The target is a bacterial DUF7668 domain-containing protein, and the sequence shown may be just one domain of it. Its binding site spans helices, strands and loops, mixing many acidic side chains with tyrosines and valines.

Target sequence: MKEILVEKNEEDELPIPHIWRAKFRQIVSSFVEKDYKISEKIDLVNTVSGDTAQQIQEYIKDYGEVIVELLEETWNTSVYMWYEGYWNVYVDLFTESEGLSDLVLNVEVRERDDQYEFEIKLVFVP

The starting design is a helical minibinder of 83 residues: VIEFPHRRAAQRRSLGELFARAQQRFARRMGEEFDDEAEVARFNAMSDEELLREIIAFRDEHAEEIEGNILNGLEARLRLRLQ

Predicted structure:
Amino acid sequence: MKEILVEKNEEDELPIPHIWRAKFRQIVSSFVEKDYKISEKIDLVNTVSGDTAQQIQEYIKDYGEVIVELLEETWNTSVYMWYEGYWNVYVDLFTESEGLSDLVLNVEVRERDDQYEFEIKLVFVP
Amino acid sequence: VIEFPHRRAAQRRSLGELFARAQQRFARRMGEEFDDEAEVARFNAMSDEELLREIIAFRDEHAEEIEGNILNGLEARLRLRLQ
Repeated sequence: MKEILVEKNEEDELPIPHIWRAKFRQIVSSFVEKDYKISEKIDLVNTVSGDTAQQIQEYIKDYGEVIVELLEETWNTSVYMWYEGYWNVYVDLFTESEGLSDLVLNVEVRERDDQYEFEIKLVFVP
Repeated sequence: VIEFPHRRAAQRRSLGELFARAQQRFARRMGEEFDDEAEVARFNAMSDEELLREIIAFRDEHAEEIEGNILNGLEARLRLRLQ
């Protein structure tokens, strides 16, 4: 059995583990294309409901800027934390006009049979 | 009330800074200049009540030109802190 160790730290926010970073880049690449439902499925990323996709679309539209691909800087500022059986992840997003924006992508990550499943929750300004 | 753990990047911006940045985005859409450094300093010197009044005044002034999801969030956080 292969043991995949992501720290379950309830007290501190930690930098996003390297093994998850490709998934977040793939998710954000879909958002750059304004595809908030993730129409081209991303392995281990849960289906995004129409309501969730609509919330994300409307929030980003209200924000008023254009989302761009994640920059490496996000790994210096984005965090995760263990919370009651899952990891709560906050990925800082970038916009064309701002670089590092106030927008944060929230994803819940759960262990399933030695894999990680990713559930997109919302985009918001914290 | 128990505060939840804060994300470092997101929680390092004060509510005043978040408001100034929202105004900068609005100003950019309107083709106007905005001195966000000066406004951040001004808002950061305000009490929560004063900042809430500023946000309400800004929304009222621009009601037909702004969709207020961001401002609604800031107002809600300020109202919670004032309880």

All structures and outcomes here are computed, not measured, with each effect judged by comparing predicted interfaces. Every variant is made from the best design so far, called the reference, and compared with it. Residues belong to the binder unless marked as the target's.

Is p.Ala9Tyr/p.Gly73Asn harmful or helpful, given that Ala9 in helix 1 only grazes target Thr77 and Gly73 in helix 5 has no lasting contact? Helpful, the prediction suggests, and this variant becomes the reference. Tyr9 lies against target Val79, Tyr90, Val104 and Pro126 and hydrogen-bonds to target Asp92, which also gains a salt bridge from Arg12. Asn73 merely brushes target Val125. The ring plausibly helps by covering a hydrophobic patch, though neither mutation is tested alone.

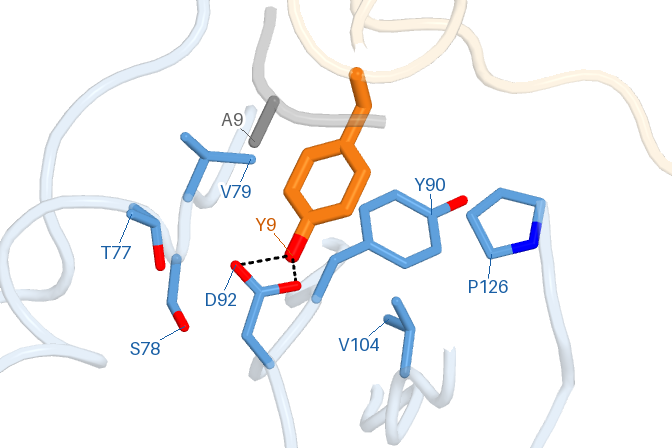
The site of p.Ala9Tyr, with the old side chain gray, the new one orange, and target residues including Val79, Tyr90 and Asp92 blue. These views use one predicted model apiece and draw its polar contacts as dashes; the text goes by what most predictions agree on, which may be fewer bonds.

In the binder's loops, Phe4 rests on target Phe124 and Pro126, and Arg13 forms a salt bridge with target Asp102. If p.Phe4Val/p.Arg13Tyr were adopted, would it be worth keeping? No, predicted binding declines. Val4 loses hold of the target and Tyr13 hardly reaches target Asp102. Lost aromatic packing at position 4 or a poorly suited ring at 13 could be responsible.

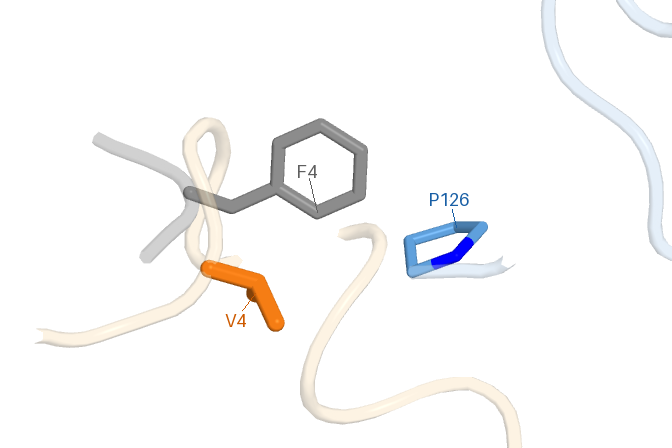
The p.Phe4Val mutation, shown with target Pro126.

Does p.Pro5Ala/p.Tyr9His reduce binding, when loop residue Pro5 leans on target Tyr90 and Tyr9 covers the hydrophobic patch? No, modelled binding holds, and the reference stays. Ala5 makes no stable contact, but His9 still meets target Val79 and Tyr90 and hydrogen-bonds to target Asp92. A smaller polar ring seems able to do similar work.

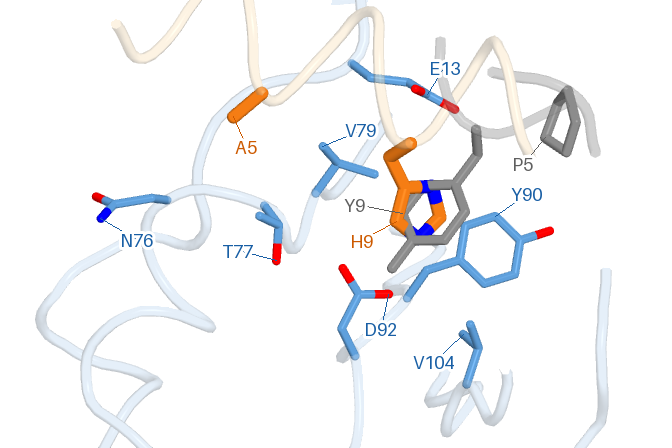
The p.Pro5Ala/p.Tyr9His pair, with target Val79, Tyr90 and Asp92.

Arg25 in helix 2 hydrogen-bonds to target Tyr63 and forms salt bridges with target Glu98 and Asp102, while Arg77 in helix 5 skims target Pro126. What would you expect p.Arg25Lys/p.Arg77Met to do to binding, if anything? Probably weaken it greatly, according to the prediction. Lys25 keeps target Tyr63 and Glu98 but loses target Asp102, and Met77 finds no partner. Arginine's broad guanidinium group may span neighboring carboxylates better than lysine's amine, although losing the charge at 77 could also matter.

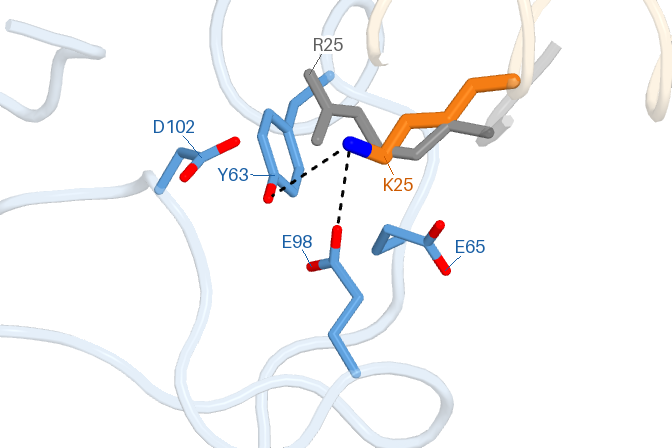
The p.Arg25Lys mutation among target Tyr63, Glu65, Glu98 and Asp102.

Pro5 sits against target Tyr90, and Arg21 in helix 2 pairs with target Glu98 and Asp102 while hydrogen-bonding to the backbone of target Leu100. Is p.Pro5Val/p.Arg21Tyr harmful or helpful? Very harmful, by the prediction. The binder can no longer be placed reliably, so its new contacts are unknown. One possibility is that a bulky ring fits poorly beside these acids.

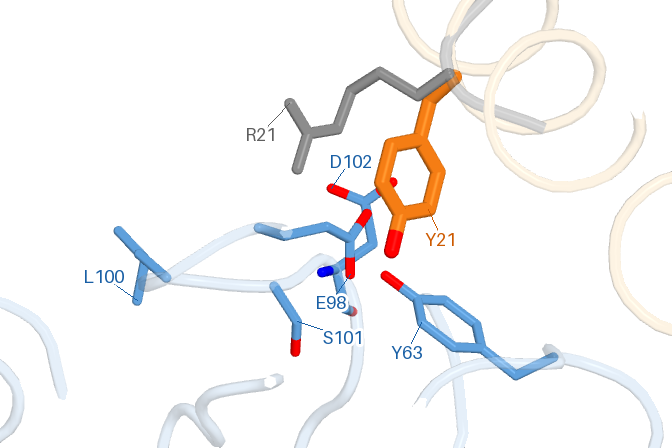
The p.Arg21Tyr mutation laid onto the reference pose, near target Glu98, Leu100 and Asp102.

Would p.Pro5Leu/p.Glu67Asp be worth keeping, given that Pro5 touches target Tyr90 and loop residue Glu67 lies along target Asp62 and Tyr63? Not especially; computed binding barely changes, and the reference stands. Leu5 reaches target Phe124 as well as Tyr90, while the shorter Asp67 only grazes target Asp62. A gain and a loss may cancel, or both may be small.

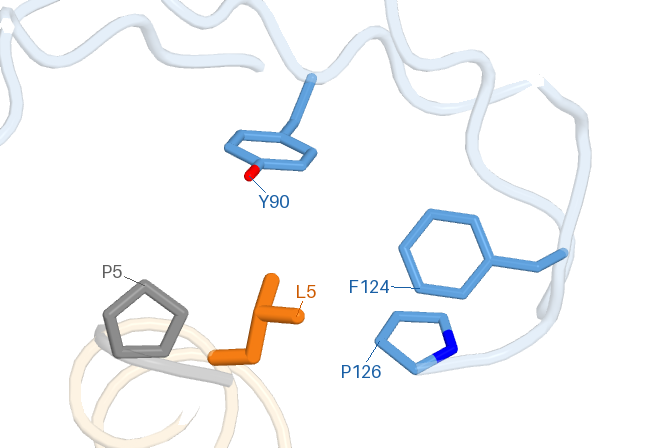
The p.Pro5Leu mutation beside target Tyr90, Phe124 and Pro126.

Gln24 in helix 2 has no regular partner on the target, and loop residue Ile66 just brushes target Asp62. Does p.Gln24His/p.Ile66Val reduce binding? No, it increases predicted binding, and both mutations pass into the reference. His24 and Val66 engage the target no more than their predecessors, and Pro5 loosens from target Tyr90, so the contacts do not explain the gain.

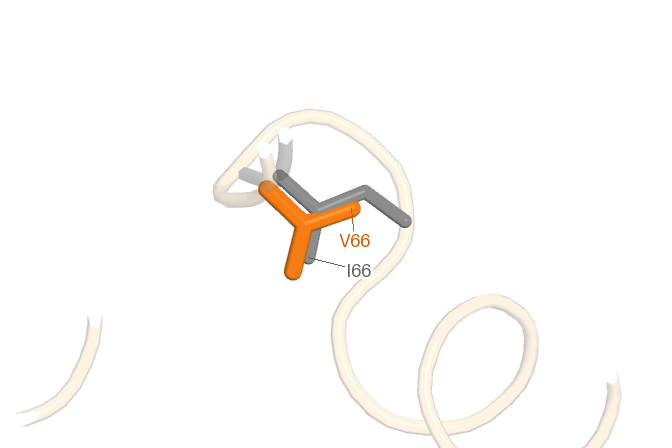
The p.Ile66Val mutation, with no target residue near enough to draw.

What should p.Glu67His/p.Ile70Leu do to binding, with Glu67 resting on target Asp62 and Tyr63, and Ile70 in helix 5 nestled among target Tyr59, Tyr63 and Val125? Probably weaken it, the modelling says. Leu70 retains only target Val125, His67 scarcely meets target Asp62, and Asn69 loses its backbone hydrogen bond to that aspartate. Isoleucine's branching may suit the tyrosines better, though either mutation could contribute.

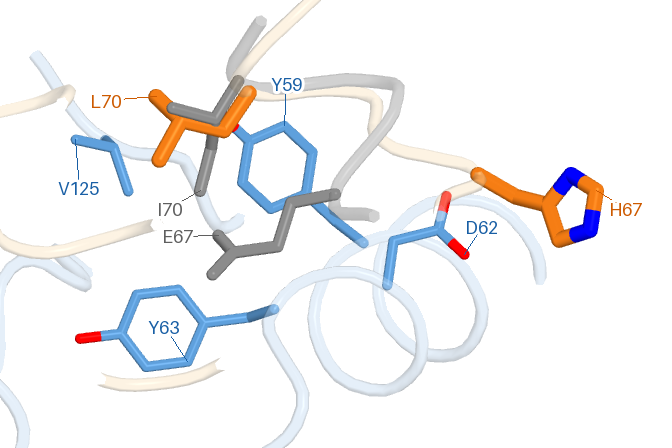
The p.Glu67His/p.Ile70Leu pair, with target Tyr59, Asp62, Tyr63 and Val125.

Tyr9 covers target Val79, Tyr90 and Val104, whereas Leu18 in helix 2 lightly touches target Asp102, Val125 and Pro126. Is p.Tyr9Asp/p.Leu18Ile harmful or helpful? Harmful, it appears from the model. Asp9 leaves the patch and sits near target Glu13, while Ile18 only skims target Pro126. Repulsion between the two acids is a likely cost.

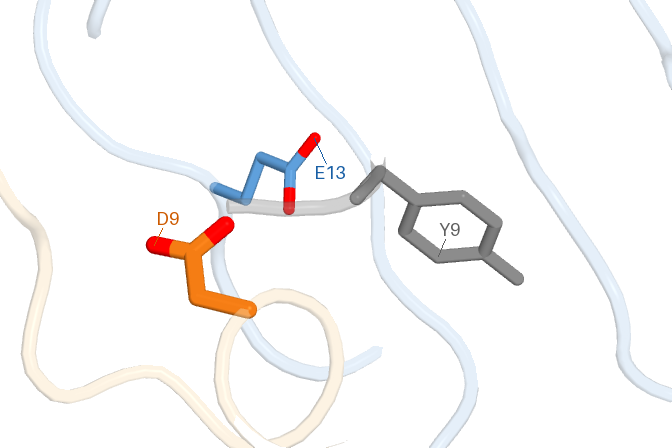
The p.Tyr9Asp mutation, shown with target Glu13.

Loop residue Arg12 forms a salt bridge with target Asp92, and Glu67 contacts target Asp62 and Tyr63. If p.Arg12Pro/p.Glu67Asp were adopted, would it be worth keeping? No, computed binding declines. Pro12 disengages, Arg8 takes over the bridge, and Asp67 puts its charge close to target Asp62. Since p.Glu67Asp is tolerated in an earlier pairing, suspicion leans toward proline, which removes a charge and constrains the backbone.

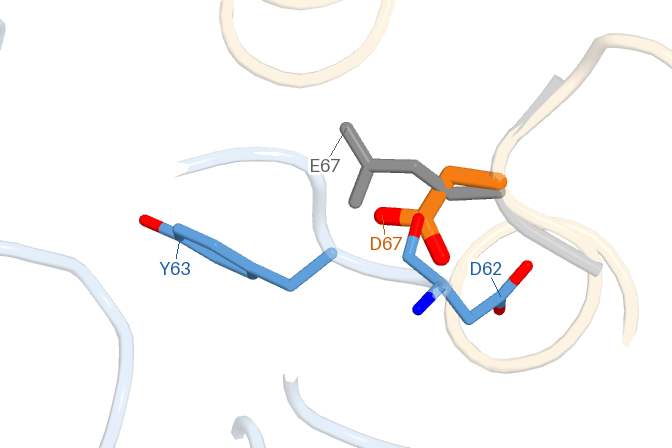
The p.Glu67Asp mutation next to target Asp62 and Tyr63.

In the opening loop, Ile2 has no lasting contact and Pro5 now only grazes target Asn88 and Tyr90. Does p.Ile2Leu/p.Pro5Tyr reduce binding? No, predicted binding holds, and the reference is unchanged. Tyr5 spreads over target Tyr90, Val104, Phe124 and Pro126, and Leu2 brushes target Phe124. However, the binder shifts and Ile70 slips off target Tyr63, perhaps offsetting the added packing.

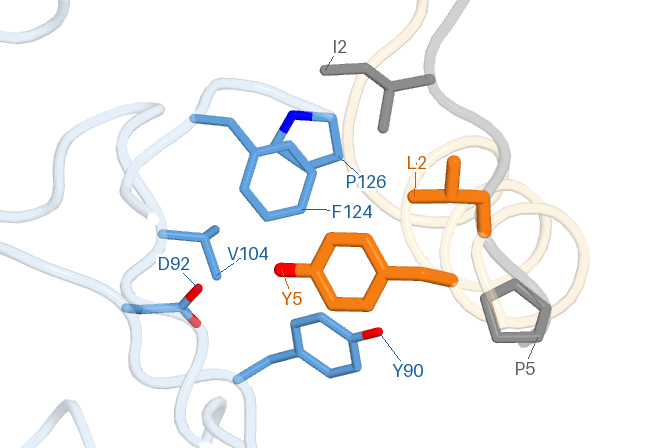
The p.Ile2Leu/p.Pro5Tyr pair, with target Tyr90, Val104, Phe124 and Pro126.

What would you expect from p.Tyr9Val/p.Arg13Ser, which replaces both the ring on the hydrophobic patch and an arginine paired with target Asp102? Probably little change in modelled binding, so the reference remains. Val9 only just reaches target Glu13, and Ser13 target Asp102. Pro5 gains packing against target Phe124, but the contacts hardly account for such tolerance. Neither old side chain appears indispensable.

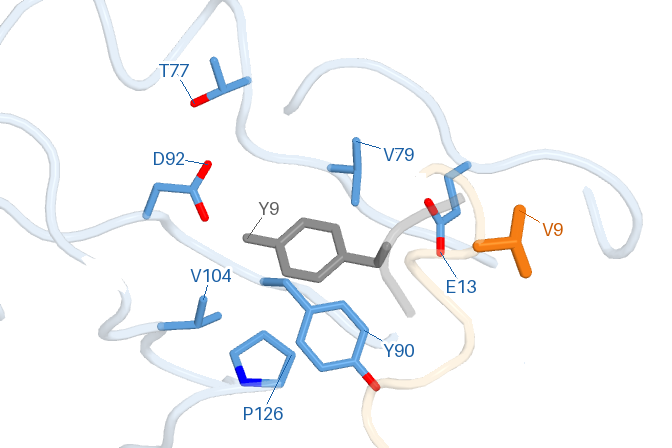
The p.Tyr9Val mutation, with target Glu13, Val79, Tyr90 and Asp92.

Is p.Arg8Met/p.Arg29Leu harmful or helpful, when Arg8 in helix 1 merely skims target Glu13, and Arg29 in helix 2 skims target Tyr63 and Gly64? Harmful, going by the prediction. Neither replacement holds a contact. With so little direct interaction lost, the cause may be weaker long-range attraction to an acidic surface.

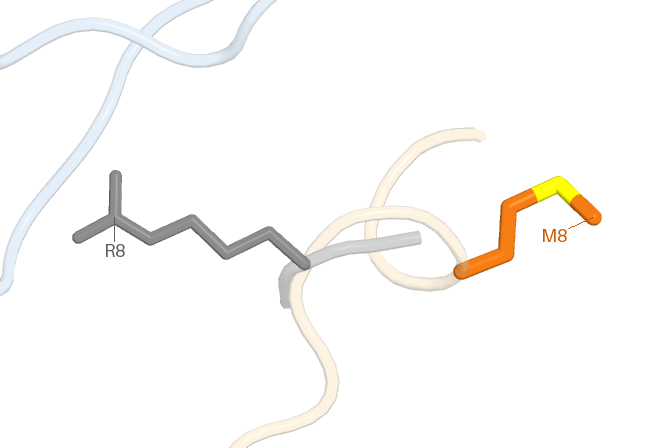
The p.Arg8Met mutation, with no target residue within drawing range.

Arg8 lies at the fringe of target Glu13, while Arg28 in helix 2 forms a salt bridge with target Glu65 and a hydrogen bond with target Ser97. Would p.Arg8Pro/p.Arg28Lys be worth adopting? No, binding is predicted to fall. Lys28 loses both bonds, and Pro8 brushes target Glu13 and Met81. Lysine may lack the geometry needed here, and proline may also disturb helix 1.

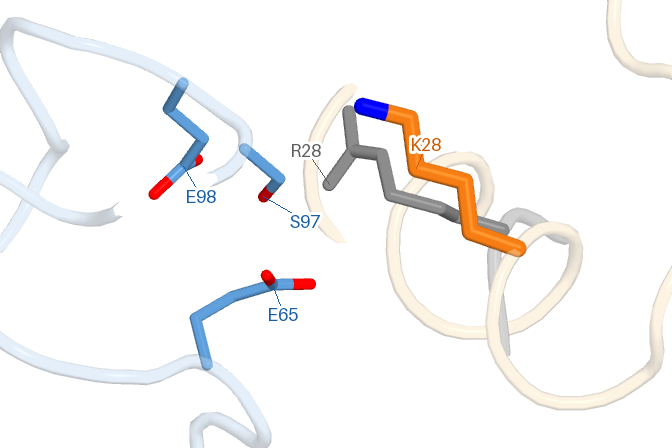
The p.Arg28Lys mutation near target Glu65, Ser97 and Glu98.

Does p.Arg29Glu/p.Val66Ala reduce binding, given that Arg29 has only glancing contact with target Tyr63 and Gly64, and Val66 with target Asp62? Yes, it reduces computed binding sharply. Neither new residue engages the target, and the small contact losses do not explain so large a drop. Reversing a charge near the target's acidic residues plausibly turns attraction into repulsion.

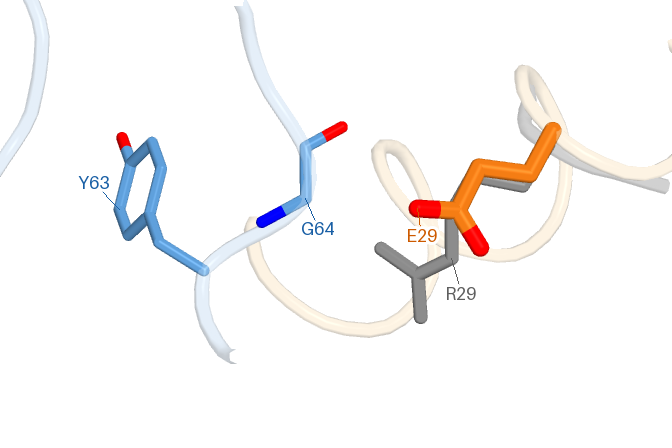
The p.Arg29Glu mutation, shown with target Tyr63 and Gly64.

Arg21 forms salt bridges with target Glu98 and Asp102, and loop residue Phe34 has no stable contact. What would you expect p.Arg21Asn/p.Phe34Tyr to do to binding? Probably strengthen it, the prediction indicates, and this variant becomes the reference. Asn21 hydrogen-bonds to target Asp102, Arg13 settles against the same aspartate, and Tyr34 stays unengaged. A compact polar residue may ease crowding among the arginines, though an indirect effect of Tyr34 is possible.

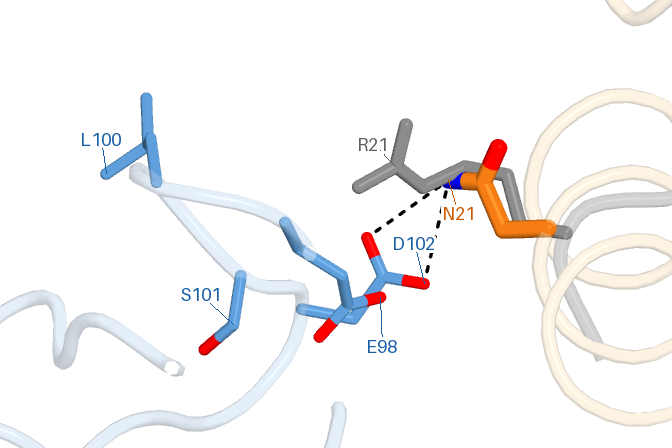
The p.Arg21Asn mutation beside target Glu98, Leu100, Ser101 and Asp102.

With Asn21 bonded to target Asp102 and Glu67 lying against target Asp62 and Tyr63, is p.Asn21Arg/p.Glu67Asp harmful or helpful? Harmful in the model. Arg21 recovers its salt bridges, but Asp67 keeps only faint contact and Gly68 loses a backbone hydrogen bond to target Asp62. Either the returning arginine or the loosened loop could be the cause.

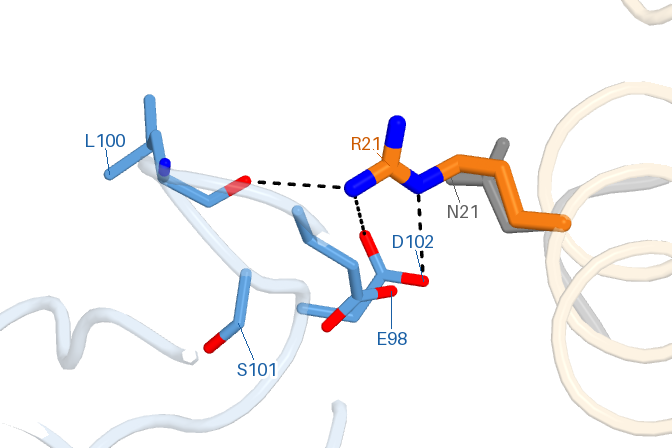
The p.Asn21Arg mutation, with target Glu98 and Asp102.

If p.Val1Gln/p.Asn21Arg were adopted, changing the unengaged first residue and the asparagine bonded to target Asp102, would it be worth keeping? No, predicted binding declines. Gln1 finds no partner, and Arg21 again pairs with target Glu98 and Asp102. Arginine's return loses ground with two different companions, which suggests that asparagine suits this position better.

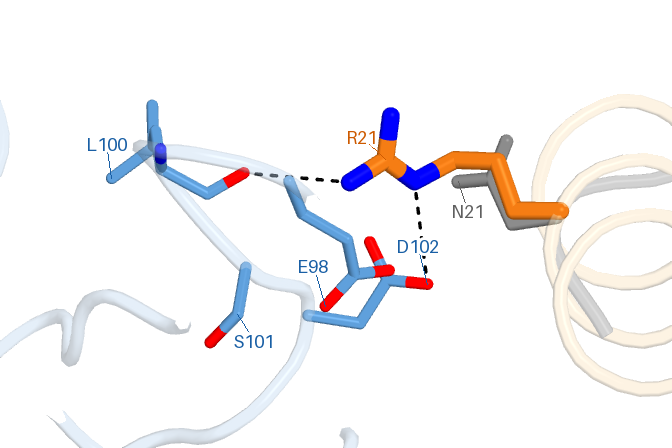
The p.Asn21Arg mutation among target Glu98, Leu100, Ser101 and Asp102.

The best design overall carries p.Ala9Tyr/p.Arg21Asn/p.Gln24His/p.Phe34Tyr/p.Ile66Val/p.Gly73Asn. Its interface is modelled with confidence, and it is predicted to bind far better than the starting design.

Final sequence: VIEFPHRRYAQRRSLGELFANAQHRFARRMGEEYDDEAEVARFNAMSDEELLREIIAFRDEHAEEVEGNILNNLEARLRLRLQ

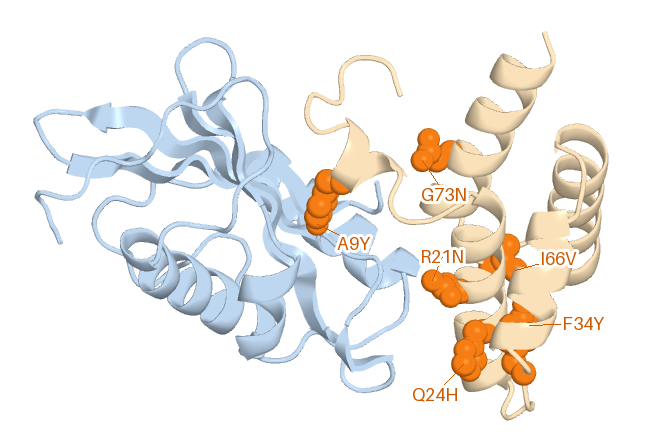
The whole final complex, with the target pale blue, the binder pale orange, and side chains that differ from the start as orange spheres.

The predictions favor a binder that meets this acidic site with well-placed positive charge, although paired mutations make each assignment an inference. Arginine is preferred at 25, facing target Tyr63, Glu98 and Asp102, and at 28, facing target Glu65 and Ser97. Arg12 pairs with target Asp92, and Arg8 and Arg29 seem useful even when their contacts are light. Position 21 does best with a small, neutral hydrogen-bond donor, asparagine, directed at target Asp102.

For packing, the predictions favor Ile70 against target Tyr63 and Val125, with Glu67, Gly68 and Asn69 seated around target Asp62, and probably an aromatic residue at 4. Tyr9 covers the patch around target Val79 and Tyr90, though variants with histidine or valine there hold level, and position 5 accepts several side chains. The changes to avoid are acids at 9 or 29, lysine at 25 or 28, proline at 8 or 12, leucine at 70, and a bulky ring at 21.